Designing a minibinder against a Streptomyces DUF6881 protein

The target is a DUF6881 domain-containing protein from Streptomyces, possibly a single domain of it.

Target sequence: MRYWKVRWHHEFAEEPIAIYSEIGPDDYETRRVEEFGDGRLGWADQDREHGGTSLAYTEFGDIEEVREQPEFSALVITEREFDAVWRRAVESS

Starting binder, 67 residues: QPELSKEELRERIRAIFKENRKDSEAVREKLEELAEKHPRLREFLEEFEDRSAAFDFALRYFLRRLQ

The two are predicted to dock like this:
Amino acid sequence: MRYWKVRWHHEFAEEPIAIYSEIGPDDYETRRVEEFGDGRLGWADQDREHGGTSLAYTEFGDIEEVREQPEFSALVITEREFDAVWRRAVESS
Amino acid sequence: QPELSKEELRERIRAIFKENRKDSEAVREKLEELAEKHPRLREFLEEFEDRSAAFDFALRYFLRRLQ
């Protein structure tokens, strides 16, 4: 399992400012949390979607490809860090 | 097919991804079909050969900036 946090630098109210991903060994996302500028959290897993968030439909690939895009800032995070935001998202829905 | 609004284009692309989960070949084929009537989408697709998370994030940003 790999865990990423991607900050997205933009001015659109309808898009998240941070995207948290759990990535399986097959390189597909298995859980996601999207954080919006007003603090709202969307989330998804393989069975459920909440707040307009859905799982990626493609492989995740290399984090460096995301870092090459100036509007995104990608970090590798721990399982513990991901689980903290996941619990907040699920408990607030 | 008729010209799509910006919102309709976003929804059509989302549907393509959802209907073809884990099938990058099908997604590419359907996006290229859609791009035949949308030159700015075609230009965007020519810059990205792989369908990774970097492509997903870039496309999402592109669609929000589309005039």

The target's site combines a hydrophobic patch (V6, W8, F12, I19, V66, F72), several glutamates (including E15, E34, E65, E71) and a loop carrying Y57 and T58. The binder lays helix 4 across the patch, while helix 1 and the following loop meet target Y57. All structures and binding outcomes here are computed predictions, with no assay behind them. Each mutant is made from the running best, initially the starting binder, and compared with it.

1. What do the binder edits S52→E and Y61→A do? Prediction: The pair is expected to hurt. Binder position 52 loses its hydrogen bond to target E65. The alanine keeps target W8 and reaches F72, but gives up the tyrosine's contacts with F12 and E71. Either loss could be responsible.

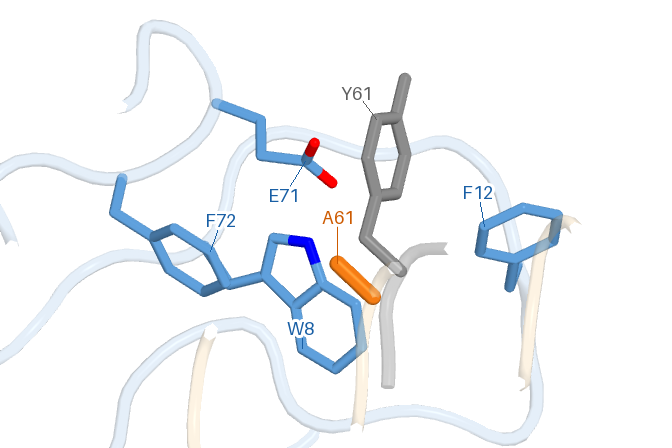
Binder Y61→A, with the old side chain in gray, the new one in orange, and target W8, F12, E71 and F72 in blue. Here and below, any dashes link polar atoms that lie close in one sampled model; some don't hold up in repeat predictions, and the text doesn't count them.

2. How do F17→L and R60→L fare? Prediction: Computed affinity decreases sharply. Binder L60 still touches target W8 but loses P16 and the salt bridges to E15 and E34, while binder L17 keeps target Y57 and loses T58. Removing a positive charge from this acidic spot is a likely cost.

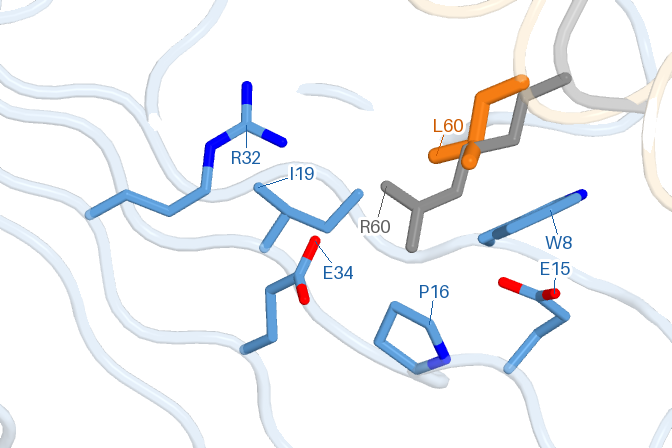
Binder R60→L among target W8, E15, P16, R32 and E34.

3. What about K18→L with S24→W? Prediction: Expected affinity is about unchanged, so neither edit is kept. Leucine rests against target Y57 as lysine does. The tryptophan forfeits serine's hydrogen bond to target E59, but binder R51 forms a salt bridge there, perhaps compensating.

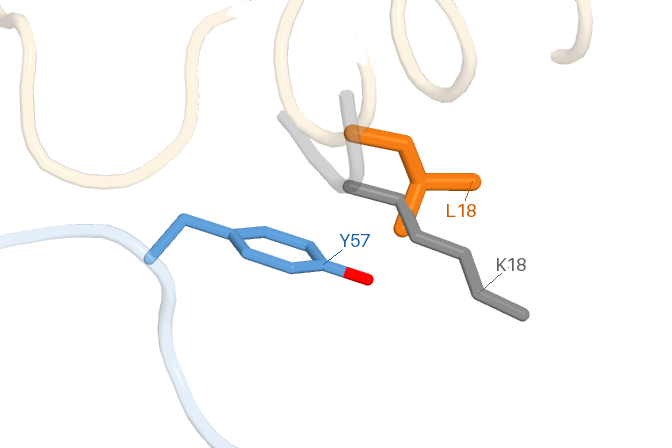
Binder K18→L beside target Y57.

4. What follows from Y61→A and R64→A? Prediction: Modelled affinity increases, and this mutant becomes the running best. Binder A61 sits against target W8 and F72, and binder A64 against target W8, F12 and E15. The salt bridges to target E14 and E15 from binder R64 disappear, but binder R10 pairs with target E15 and binder R65 with target E71. Smaller side chains may let helix 4 settle better against the aromatic patch.

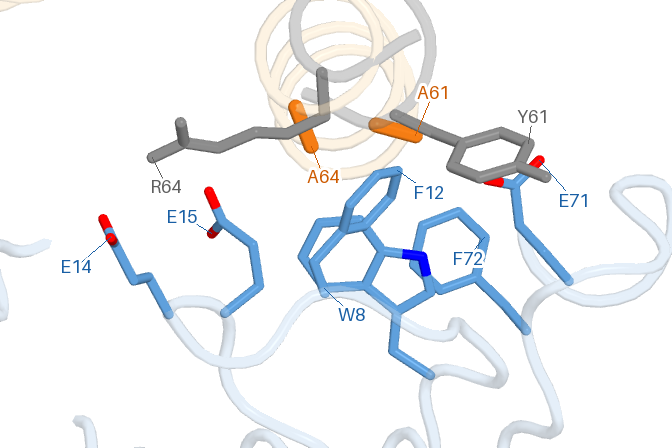
Binder R64→A and Y61→A with target W8, F12, E14, E15, E71 and F72.

5. How does the binder respond to F17→M and S52→E? Prediction: These edits are expected to help, and both join the running best. Methionine keeps the contact with target Y57, while the glutamate only grazes target E65. Nearby, binder A53 and A54 gain backbone hydrogen bonds to target E65 and F60, respectively, suggesting a better seated helix. Both edits of mutant 1 are now present, so context seems to matter.

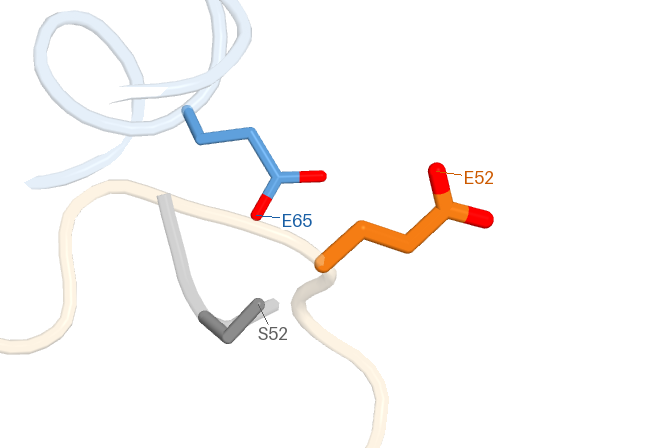
Binder S52→E near target E65, with the old binder laid onto the new pose.

6. What do D23→E and A58→Q bring? Prediction: Together they are expected to hurt badly. Binder E23 stays peripheral, and the glutamine makes fuller contact with target Q69. However, binder D56 trades its hydrogen bonds to target T58 for a salt bridge with R32, which may loosen the hold on the loop.

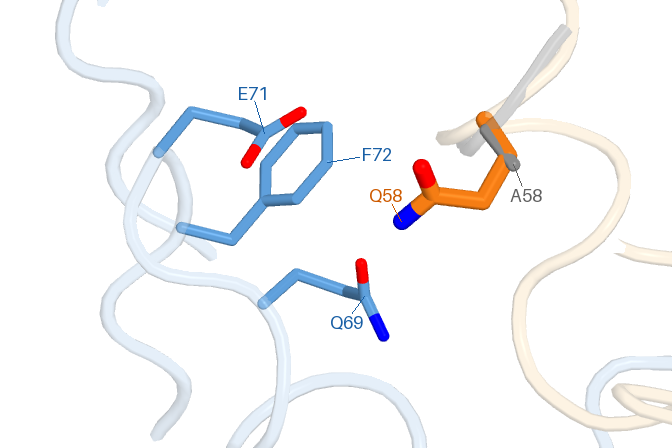
Binder A58→Q with target Q69, E71 and F72.

7. What happens with K18→M and A61→F? Prediction: Computed affinity decreases. Methionine preserves the contact with target Y57. The phenylalanine adds contacts with target F12 and E71, but binder R65 loses its salt bridge to that glutamate. The ring may crowd out a useful charge pair.

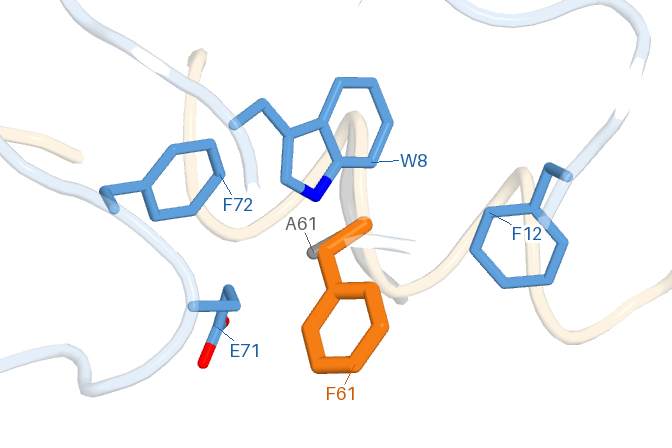
Binder A61→F among target W8, F12, E71 and F72.

8. How do K18→H and R65→Q compare with the running best? Prediction: They are expected to hurt. Histidine adds a hydrogen bond to target Y57, but glutamine loses the salt bridge to target E71 and most contact with F12. That loss plausibly outweighs the gain.

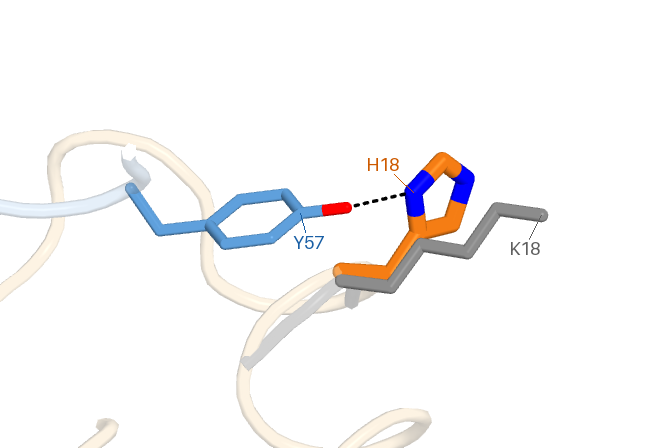
Binder K18→H beside target Y57.

9. What is the effect of D56→A with A61→S? Prediction: Modelled affinity decreases. Serine keeps target W8 and F72 and adds a hydrogen bond to E71. The likelier cost is at binder position 56, where a methyl group cannot replace aspartate's hydrogen bonds to the target's Y57 and T58 backbone and T58 side chain.

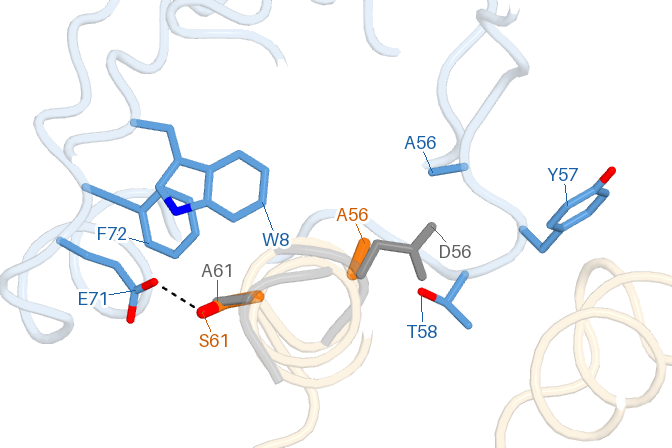
Binder A61→S and D56→A with target W8, Y57, T58, E71 and F72.

10. What if D56→A accompanies D23→N? Prediction: This combination is also expected to hurt. The asparagine only brushes target Y28 and Y57. The hydrogen bonds from binder position 56 vanish again, and binder A54 loses target F60 and V66. The shared edit points to the missing carboxylate, without isolating it.

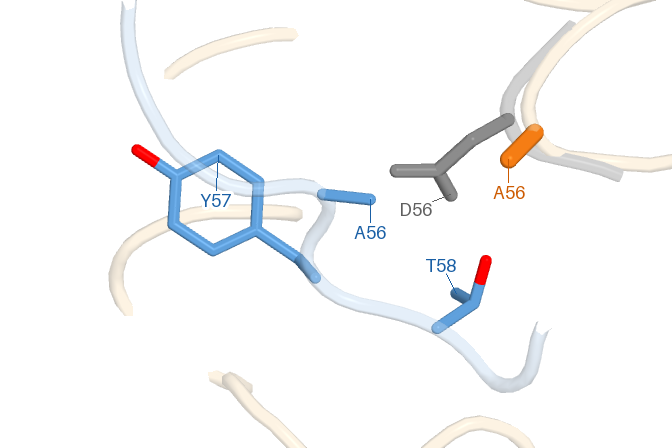
Binder D56→A beside target A56, Y57 and T58.

11. What comes of R21→K and F55→V? Prediction: Expected affinity decreases steeply. Lysine still lies against target Y57, and valine, like phenylalanine, hardly reaches target T58, so the edited residues' contacts explain little. Elsewhere, binder A53 loses target E65, and binder D56 leaves the target Y57 backbone and pairs with R32.

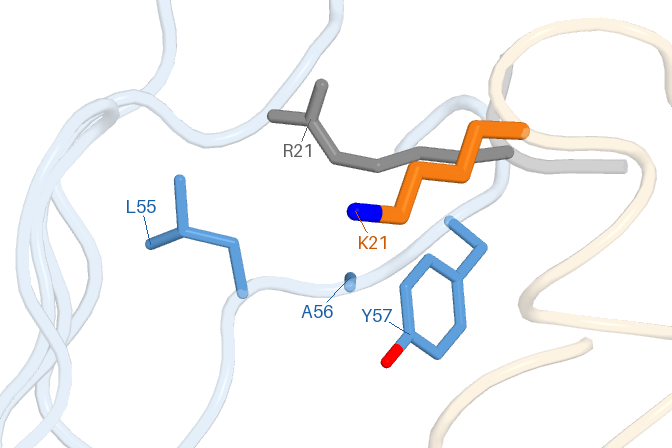
Binder R21→K with target L55, A56 and Y57.

12. How do M17→L and R21→F fare? Prediction: They are expected to hurt greatly. Both new side chains retain contact with target Y57, yet binder D56 loses its hydrogen bonds to the target loop and pairs with target R32. The shape of the packing around target Y57 may help align that loop.

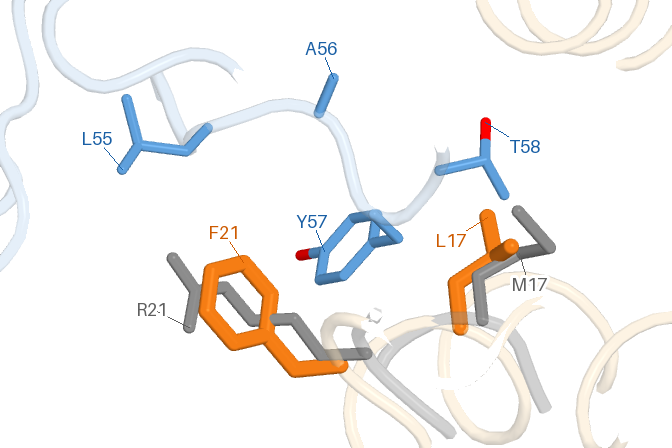
Binder R21→F and M17→L with target L55, A56, Y57 and T58.

13. What about M17→E and A61→R? Prediction: There is a large decrease in computed affinity. Arginine gains a salt bridge to target E71 but loses W8, and glutamate puts a charge against target Y57 in place of a hydrophobic chain. Binder D56 again swaps the loop for target R32. Any of these changes could contribute.

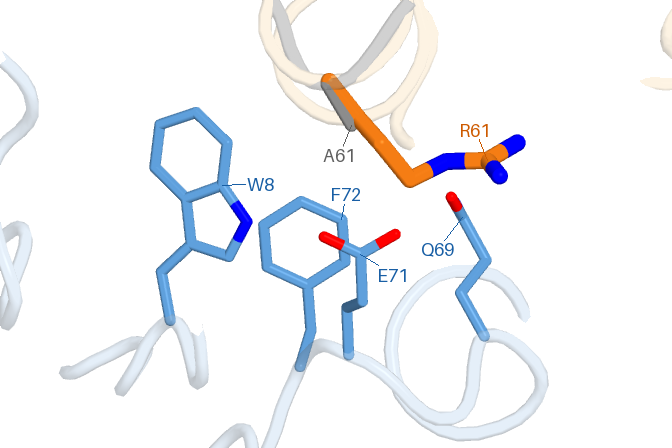
Binder A61→R among target W8, Q69, E71 and F72.

14. What do D56→A and A58→R do together? Prediction: Modelled affinity decreases markedly. Arginine reaches farther than alanine, lying against target Q69 and forming a salt bridge with E68. This apparently cannot offset the loop hydrogen bonds lost at binder position 56, and the arginine may carry its own cost.

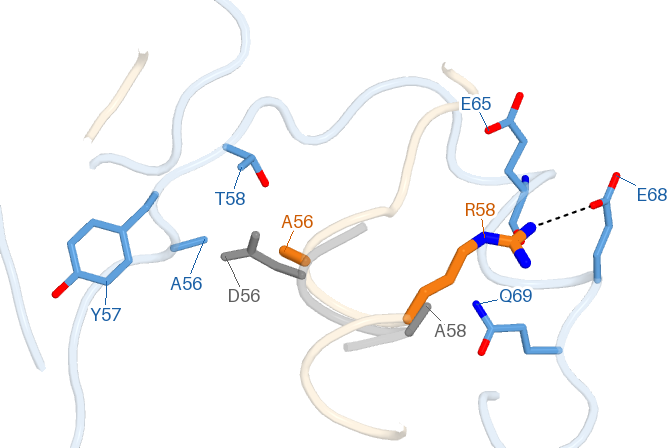
Binder D56→A and A58→R with target Y57, T58, E65, E68 and Q69.

15. How does the binder respond to K22→W and R65→K? Prediction: The edits are expected to hurt severely. Both positions keep their contacts, and tryptophan adds packing against target Y57. The damage may be indirect: binder K18 loses target Y57, and binder D56 loses its bonds to the loop backbone while pairing with target R32.

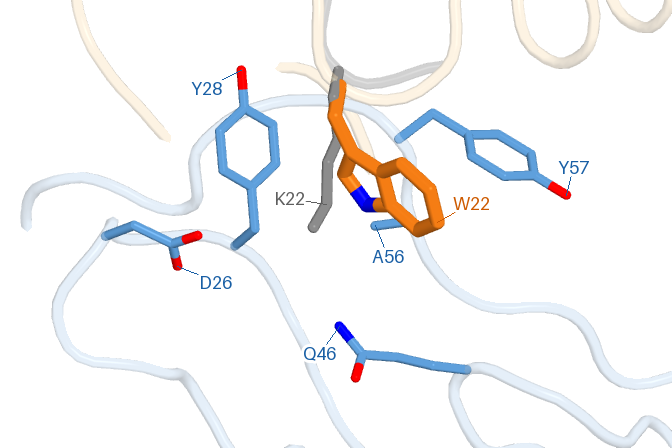
Binder K22→W with target D26, Y28, Q46, A56 and Y57.

16. What follows from A53→E and R60→T? Prediction: Expected affinity decreases. The glutamate bonds to the backbone of target D62 but brings negative charge close to D62 and E65. Threonine loses the salt bridges to target E15 and E34, and binder D56 loses its bonds to target T58. Both edits seem poorly matched to this acidic surface.

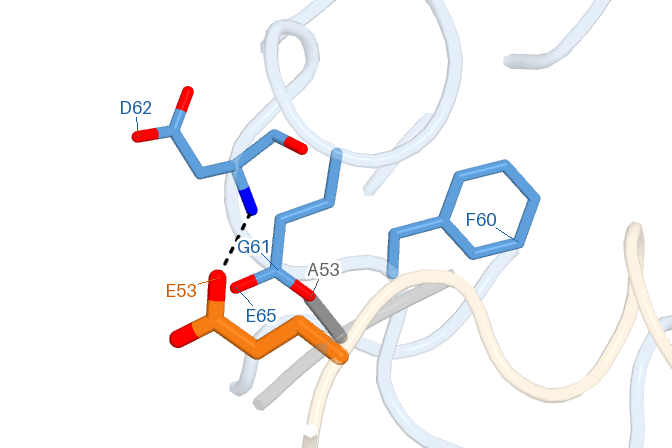
Binder A53→E with target F60, G61, D62 and E65.

17. What happens with K18→V and A53→Y? Prediction: Computed affinity holds roughly steady, and the running best stays. Valine maintains contact with target Y57. Tyrosine spreads over target E59, F60 and G61 but gives up alanine's packing and backbone hydrogen bond with E65, possibly an even trade.

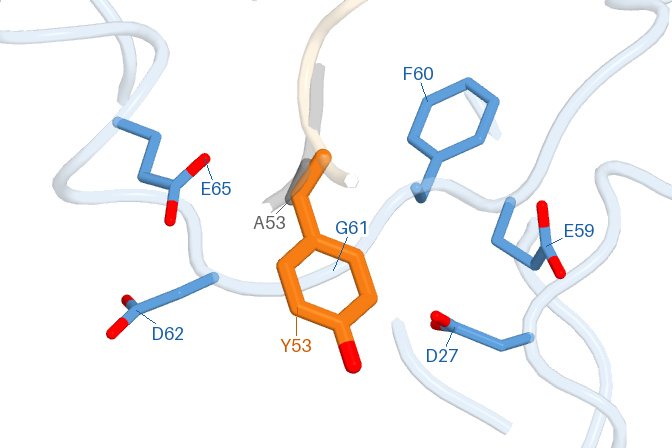
Binder A53→Y with target E59, F60, G61, D62 and E65.

18. What is the effect of D56→E with A58→Q? Prediction: Modelled affinity increases, and both edits are kept. Glutamate preserves aspartate's hydrogen bonds to the target loop and adds packing against Y57. Glutamine hydrogen-bonds to target Q69 and touches F72. Since A58→Q also appears in the much poorer mutant 6, its value may depend on keeping the loop bonds, which the longer acid could make easier.

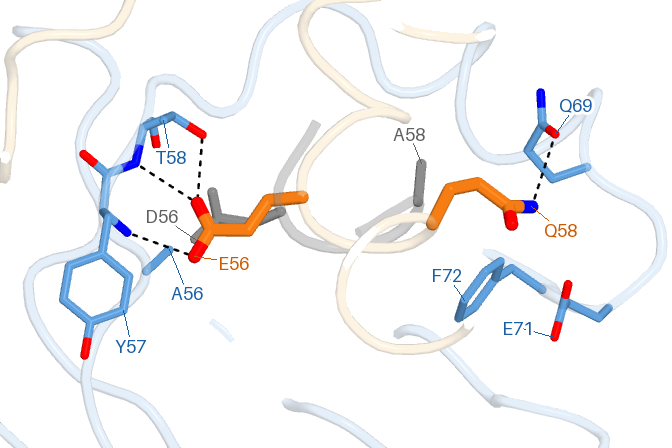
Binder D56→E and A58→Q with target A56, Y57, T58, Q69 and F72.

Mutant 18 is the best design overall. It carries F17→M, S52→E, D56→E, A58→Q, Y61→A and R64→A, and is predicted to bind far better than the start, with a confidently modelled interface.

Final sequence: QPELSKEELRERIRAIMKENRKDSEAVREKLEELAEKHPRLREFLEEFEDREAAFEFQLRAFLARLQ

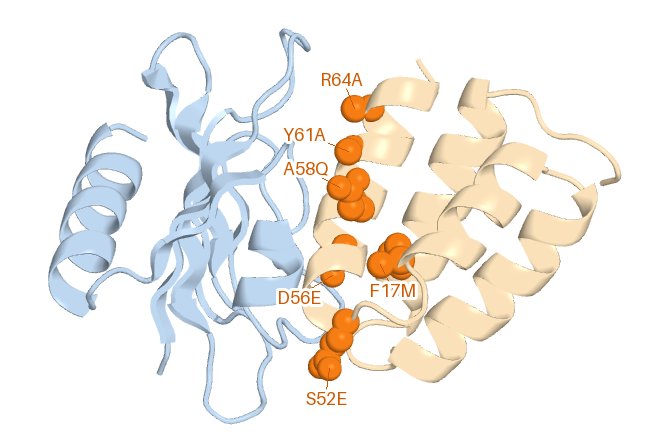
The final complex, with the target in pale blue, the binder in pale orange and side chains that differ from the start as orange spheres.

Because the edits come in pairs, preferences at single positions are inferences. On binder helix 4, the predictions favor an acid at 56 that hydrogen-bonds to target Y57 and T58, best seen as glutamate alongside glutamine at 58. They favor arginine at binder 60 for target E15 and E34, arginine at binder 65 for target E71, and alanines together at binder 61 and 64 against the aromatic patch. Binder F57, never edited, fills the hydrophobic center. Around target Y57, they favor binder M17, R21 and K22, while binder position 18 appears more tolerant.

The predictions disfavor removing the charge at binder 56, 60 or 65, placing leucine or glutamate at 17, enlarging the alanine at 61, or adding an acid at 53. They also warn against edits that draw binder D56 toward target R32 at the expense of its loop hydrogen bonds, a trade that accompanies a large drop in predicted affinity every time it appears.